A site that sets nonpolar side chains beside an acidic loop and scattered basic residues poses a mixed chemical problem: a binder must cover greasy surface without leaving charged groups stranded from water and partners. Here the site belongs to the probable GTP-binding protein EngB from Bacillota, and the binder is a nanobody.

Target sequence: MNIVSARLIKSVASMEQCPAGGRPEIALAGRSNVGKSSLLNCLVNRRGLARTSSTPGRTQTINFYLINDRFYLVDLPGYGYARVPERVRVRWGPLIEGYLSRRPELKGVVQIVDLRHPPTEQDVQLYGWLQYHRIPVVVAATKADKLSKNQAIKQLSVVRRTLELQEEDTVIPFSAQTRQGRDELWKLIGQWVEIL

Starting nanobody: QVQLQESGGGLVQAGGSLRLTCALSERTSSRYIVGWFRQPPGKEREFVASLFWKGEYTHYTDSVKGRFTISRDNAENTLYLQMNSLKTEDTAVYYCAASRNPVSFRRSWVDYWGQGTQVTVSS

Co-folded model of the target and the binder:
Amino acid sequence: MNIVSARLIKSVASMEQCPAGGRPEIALAGRSNVGKSSLLNCLVNRRGLARTSSTPGRTQTINFYLINDRFYLVDLPGYGYARVPERVRVRWGPLIEGYLSRRPELKGVVQIVDLRHPPTEQDVQLYGWLQYHRIPVVVAATKADKLSKNQAIKQLSVVRRTLELQEEDTVIPFSAQTRQGRDELWKLIGQWVEIL
Amino acid sequence: QVQLQESGGGLVQAGGSLRLTCALSERTSSRYIVGWFRQPPGKEREFVASLFWKGEYTHYTDSVKGRFTISRDNAENTLYLQMNSLKTEDTAVYYCAASRNPVSFRRSWVDYWGQGTQVTVSS
């Protein structure tokens, strides 16, 4: 994919603030610190465009990155804060749930997991929810460069089994460091934004 | 309403090749995912390969990667499956399939099925 421009256009804290104009949207979703910002920067050939926020208690926002003046990559807030027991956390939060359920411009989701670990309960819940609502989703398993080839094969199997992927479902091993999986992910995203 | 008609099946020796053809009754829009499933004897119908009708993205089940190639011809409104290096475990009824759902090419989400064509690979 040839990226001519990539700009942060808007950061919103509510659904009412989302951009008008009807451009297609591809959302990036995952746990906090899963490598979502690095994946976004790798996709658009930019350094530091999307920043990793580690400040607890900050108002969560949805960040809209306009790509080639044609579509948005939408950076959803990370879920699964590490400071609370899992049983007391909301699943993904009202902003994430509102966006996924009500945003008509949403054409697909890149769900990001860390290949080094089994997907979490929240990852499983998100994947199942997206499939139930027939929202297009591909799994990007990040940090693939941190594993040997044999370890990556094993961990991909764990990801597929834990998320209950079928043979026809796609998981893409990804590395922002080596750019592994970037071209494959762009081919899929390009189909989603062109299939309107 | 899309109708799908497969052809090109038959009997072939292991290591051989076949090319399956699927004619679609009307022009398929960019919204379709199309592809092939197969049903081996005594087993459920399983995924083989898919492509987006308008685009370059293809997906294959692991057991056929490097041996099978899915392709299309827009002018003929036709889907192909080139099968090389055939093995006895490739014996099955092969079904052409199309889905208007852009999510996944899961069997339960297929909107249109062909009648199937038998492929038999002898050792």

All structures and effects on binding come from computer prediction, with nothing measured. Residues are numbered sequentially along each chain, not by an antibody scheme. Each variant is built on, and compared with, the best design so far, called the incumbent.

## Position 52

Q: What does Phe52Ile do in the binder's CDR2?

A: The variant ranks lower. Phe52 rests against target Leu188, Gln191, Trp192 and Ile195, and the smaller, branched isoleucine probably covers them less well. Its own contacts are unknown because the variant cannot be placed reliably.

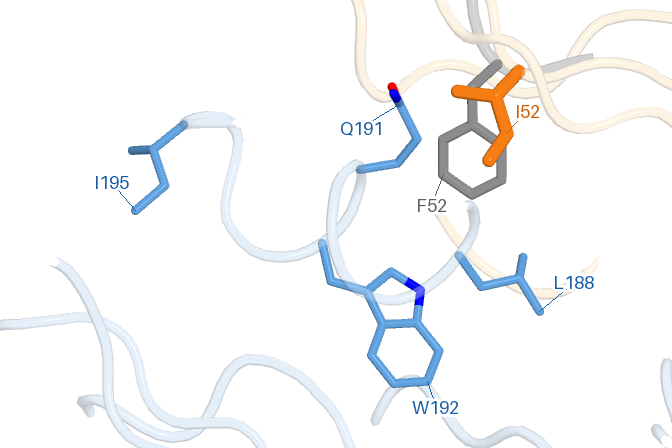
Phe52Ile, with the old side chain gray, the new one orange, and target Leu188, Gln191, Trp192 and Ile195 blue. Here and below, any dashes link polar atoms that lie close in one sampled model; the description keeps to bonds found in a majority of the models.

## Positions 57 and 106

Q: How do Tyr57Trp and Arg106Glu fare together?

A: The pair is computed to be unfavorable, with an uncertain pose. Tyr57 hydrogen-bonds to target Thr170 and Glu184, while Arg106 in CDR3 forms a salt bridge with target Asp169. Losing the hydroxyl or turning an acid toward an acid could each be responsible.

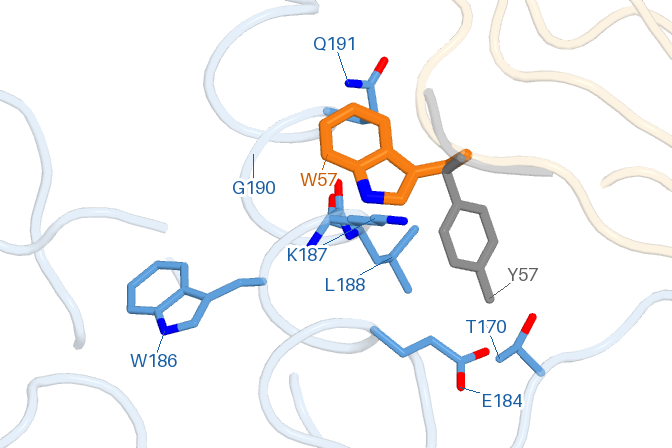
Tyr57Trp laid onto the earlier pose, near target Thr170, Glu184, Lys187 and Leu188.

## Positions 55, 101 and 107

Q: What about Gly55Ser in CDR2 with Asn101Phe and Arg107Phe in CDR3?

A: This variant ranks lower. Gly55 and Arg107 lie at the margins, by target Gln191 and Glu168 respectively, and Asn101 has no regular partner. Without a dependable new structure, the cause stays open.

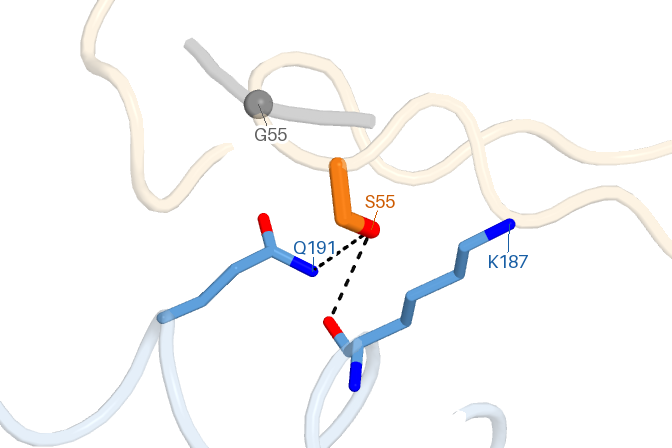
Gly55Ser beside target Lys187 and Gln191.

## Position 100

Q: What follows from Arg100Asn, which removes a charge from CDR3?

A: It ranks higher and becomes the incumbent. Neither side chain consistently reaches the target, so the effect may run through loop shape. Binder Pro102 now meets target Pro136, while Phe52 loses target Trp192 and Tyr57 loses target Lys187.

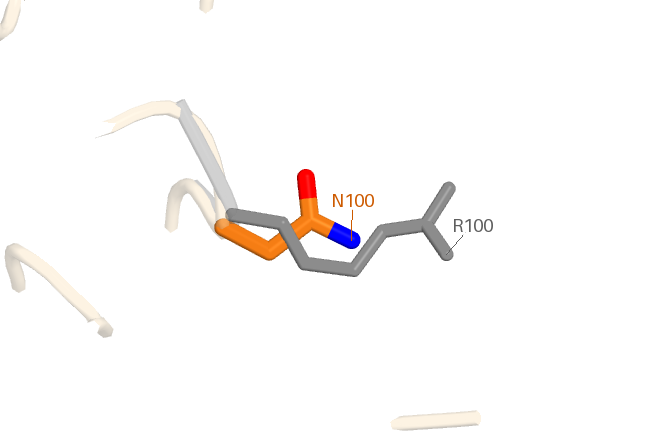
Arg100Asn, with no target residue close enough to draw.

## Position 30

Q: How does Ser30Arg in CDR1 compare?

A: It is predicted to be damaging. Ser30 only grazes target Gln191, and the arginine variant yields no trustworthy pose, so the contacts offer little explanation.

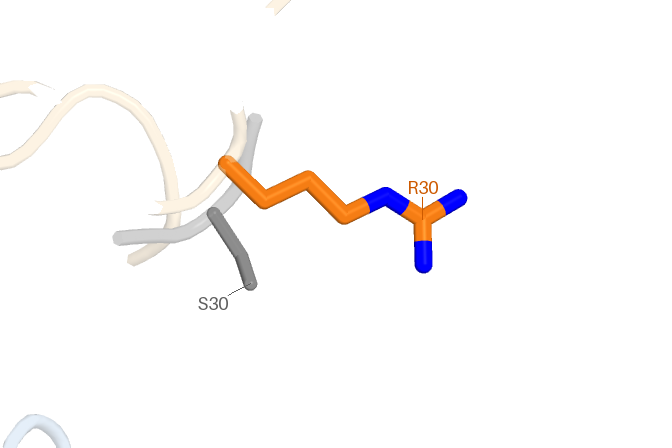
Ser30Arg, with no target residue within drawing range.

## Positions 102, 103 and 105

Q: What happens when CDR3 takes Pro102Gly, Val103Phe and Phe105Leu?

A: The combination is computed to be favorable, and all three carry forward. Val103 touches target Arg134, Ile135 and Pro136. Phe103 keeps Pro136 and reaches target Gly108, Val137, Val138, Leu188, Ile189 and Trp192, a largely nonpolar pocket between strand and helix.

Filling that pocket is a plausible cause, though no mutation is isolated. Gly102 gives up most of proline's contact with target Pro136 and may free the loop, while position 105 remains peripheral. Binder Arg106 also gains a hydrogen bond to target Gln131.

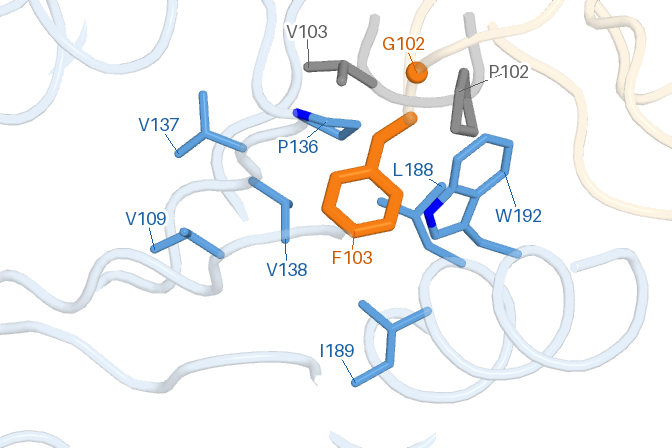
Val103Phe and Pro102Gly, with the old binder laid onto the new pose, near target Pro136, Val138, Leu188 and Trp192.

## Position 106

Q: What is the effect of Arg106Gly alone?

A: The variant ranks far lower and has no reliable pose. Glycine cannot supply arginine's salt bridge to target Asp169, hydrogen bond to Gln131 or packing against Glu168. This suggests a polar anchor, although extra backbone flexibility may also matter.

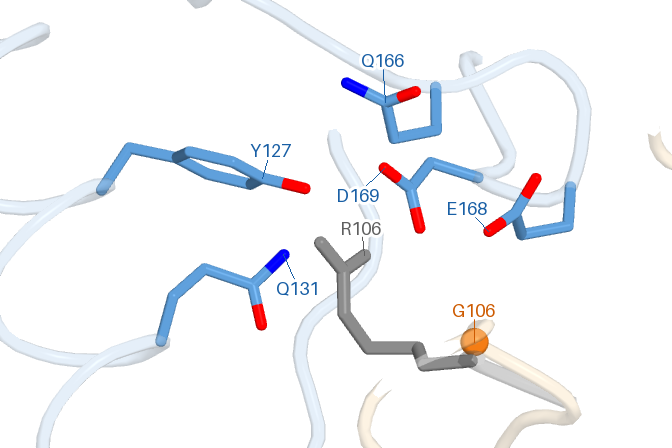
Arg106Gly among target Tyr127, Gln131, Glu168 and Asp169.

## Positions 31, 57 and 59

Q: How do Arg31Lys, Tyr57Arg and His59Lys fare?

A: Together they are predicted to be severely damaging. In the incumbent, Tyr57 hydrogen-bonds to target Thr170 and lies against Lys187 and Leu188, His59 bonds to the backbone of target Glu167, and Arg31 makes only glancing contact. The new arrangement is uncertain, but arginine at 57 may sit poorly beside the target's lysine.

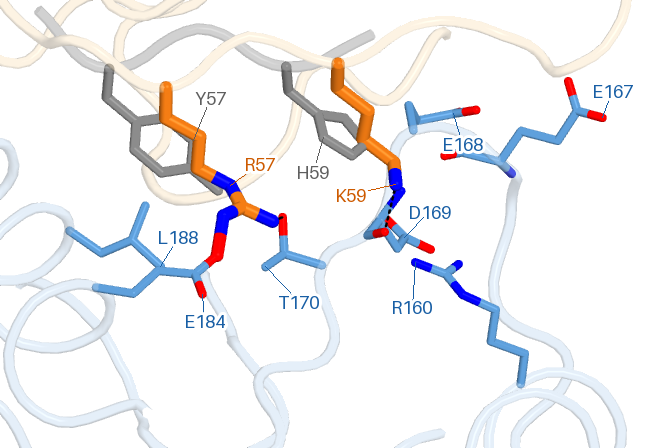
His59Lys and Tyr57Arg near target Glu167, Glu168, Thr170 and Leu188.

## Positions 103 and 106

Q: What comes of pairing Phe103Trp with Arg106Lys?

A: The pair is predicted to be advantageous and joins the incumbent. Trp103 retains phenylalanine's partners and adds target Ile26, Lys107 and Val109. Lys106 preserves the salt bridge to target Asp169 and the hydrogen bond to Gln131. Fuller packing by the larger ring is the likelier cause, but the mutations are not tested separately.

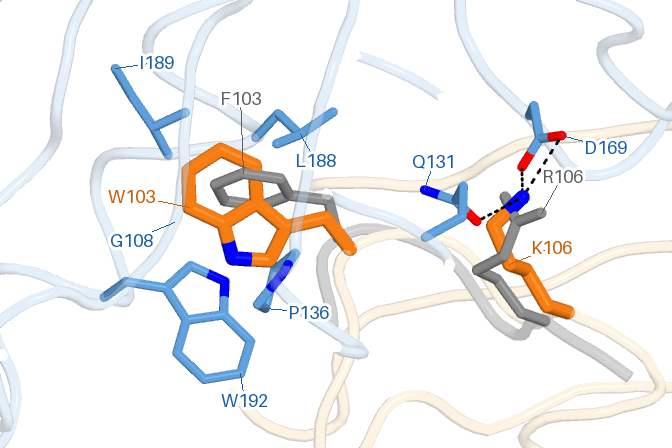
Phe103Trp and Arg106Lys with target Gln131, Pro136, Asp169, Leu188 and Trp192.

## Positions 52 and 103

Q: Where does Phe52Trp with Trp103Ala rank?

A: It ranks far lower. Ala103 reaches only target Pro136, Val137 and Trp192, leaving much of the pocket unfilled, and Trp52 loses target Leu188. Both losses of nonpolar packing may contribute.

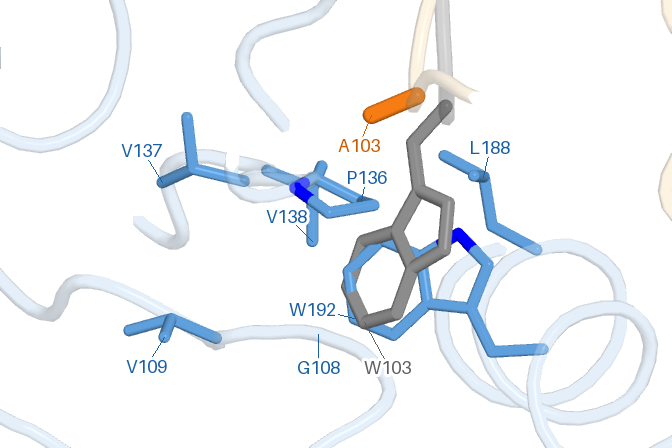
Trp103Ala amid target Val109, Pro136, Val137, Val138, Leu188 and Trp192.

## Position 104

Q: What does Ser104Asp do in CDR3?

A: It is computed to be strongly unfavorable. Serine hydrogen-bonds to target Asp169, whereas aspartate brings a negative charge beside it. Repulsion probably outweighs the new hydrogen bonds to target Thr170. Binder Tyr57 also loses its own bond to Thr170, and Trp103 loses target Lys107 and Ile189.

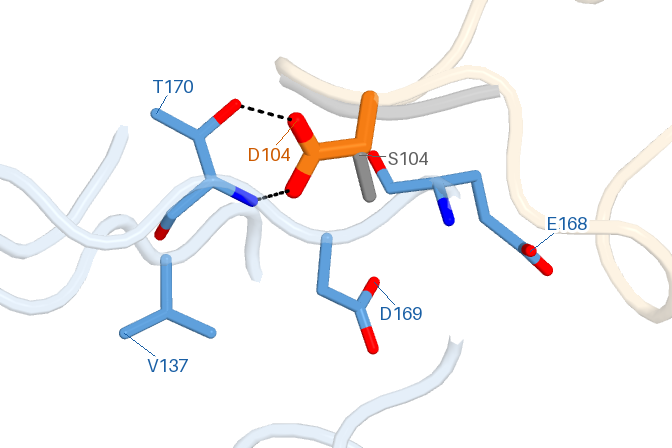
Ser104Asp beside target Val137, Glu168, Asp169 and Thr170.

## Positions 52, 101 and 104

Q: How do Phe52Tyr, Asn101Gln and Ser104Gly compare with the incumbent?

A: The variant ranks far lower. Tyr52 keeps the ring's packing and adds a hydrogen bond to target Trp192, while position 101 has little contact to lose. Gly104 forfeits the bond to target Asp169, making it a reasonable but unproven suspect.

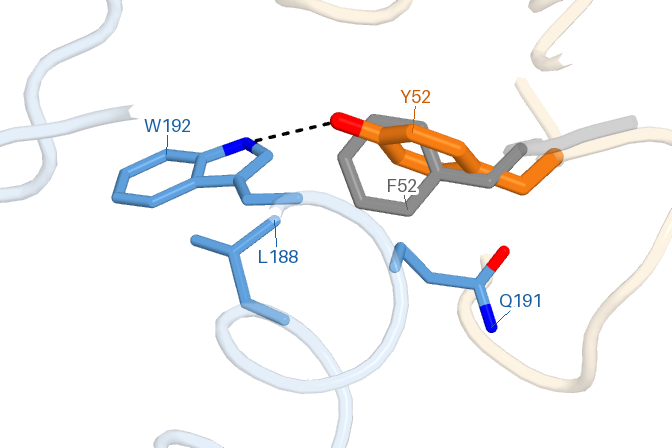
Phe52Tyr against target Leu188, Gln191 and Trp192.

## Positions 31, 105 and 108

Q: What about Arg31Asn, Leu105Ile and Ser108Ala?

A: This set is computed to be unfavorable. Position 31 trades target Trp192 for Ile195, and the other two new side chains merely brush the target. Binder Trp103 loses target Val109, Val137 and Val138, suggesting that peripheral mutations can disturb its seating.

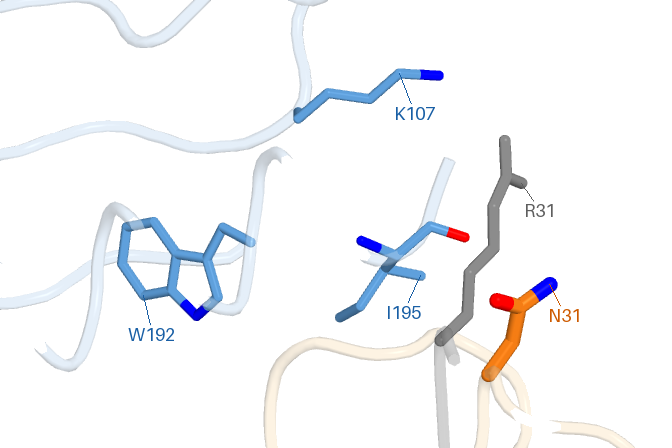
Arg31Asn near target Lys107, Trp192 and Ile195.

## Position 56

Q: What happens when Glu56Asp shortens an acid in CDR2?

A: The mutation is predicted to be tolerated, ranking about level, and the incumbent stays. Asp56 lies against target Lys187, which glutamate only skims, but the closer contact brings no evident gain.

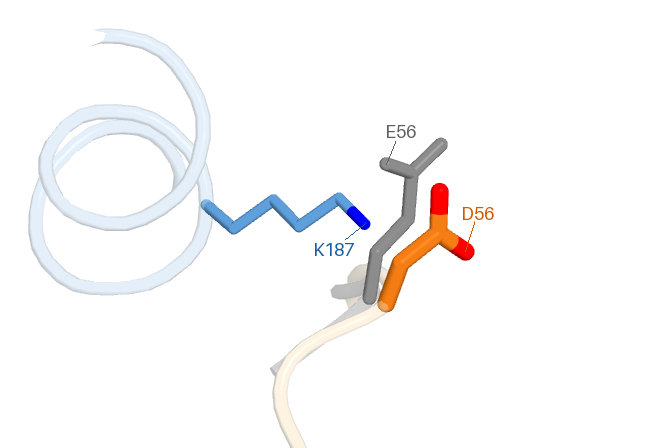
Glu56Asp beside target Lys187.

## Position 28

Q: How does Thr28Leu in CDR1 fare?

A: It ranks higher and is kept. Neither residue holds a steady contact with the target, so the interface does not explain the gain.

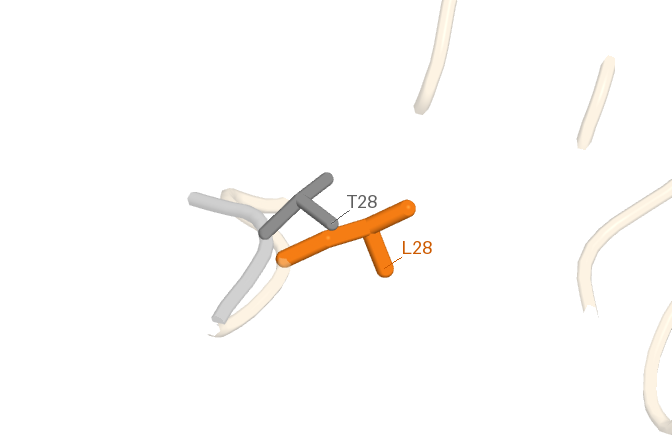
Thr28Leu, with no target residue near enough to show.

## Positions 30 and 59

Q: What results from Ser30Asp with His59Thr?

A: The ranking is essentially unchanged, and neither mutation is kept. Position 30 loses its backbone hydrogen bond to target Gln191, and position 59 loses its bond to the backbone of target Glu167. Binder Tyr57 switches its hydrogen bond from target Thr170 to Glu184 and packs there, which may compensate.

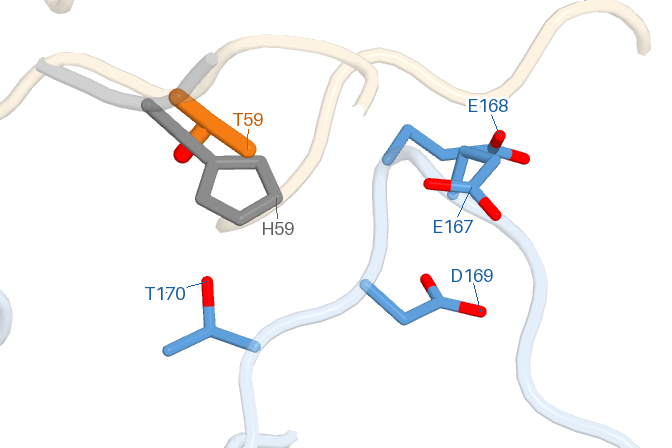
His59Thr near target Glu167, Glu168, Asp169 and Thr170.

## The resulting design

The best design carries Thr28Leu, Arg100Asn, Pro102Gly, Val103Trp, Phe105Leu and Arg106Lys. It ranks far higher than the start, and its interface is predicted with confidence.

Final nanobody: QVQLQESGGGLVQAGGSLRLTCALSERLSSRYIVGWFRQPPGKEREFVASLFWKGEYTHYTDSVKGRFTISRDNAENTLYLQMNSLKTEDTAVYYCAASNNGWSLKRSWVDYWGQGTQVTVSS

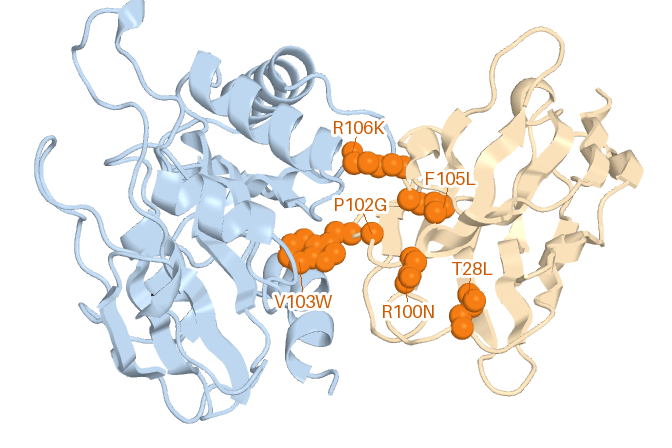
The whole final complex, with the target pale blue, the binder pale orange and side chains that differ from the start as orange spheres.

The predictions favor a large aromatic at binder position 103, with tryptophan reaching furthest into the pocket lined by target Val109, Val138, Leu188 and Trp192. Beside it, they favor serine at 104 and lysine or arginine at 106, giving target Asp169 both a hydrogen bond and a positive partner.

In CDR2, the favored design keeps Phe52 against the target helix bearing Leu188 and Trp192, and Tyr57 bonded to target Thr170. Binder Phe47, His59 and Thr61 meet the target's acidic loop at Glu167, though His59 appears replaceable, and binder Trp109 covers target Gln131, Arg134 and Pro136.

Single mutations argue against isoleucine at 52, arginine at 30, aspartate at 104 and glycine at 106. Combined variants caution, less directly, against shrinking 103, replacing Tyr57 or making 106 acidic.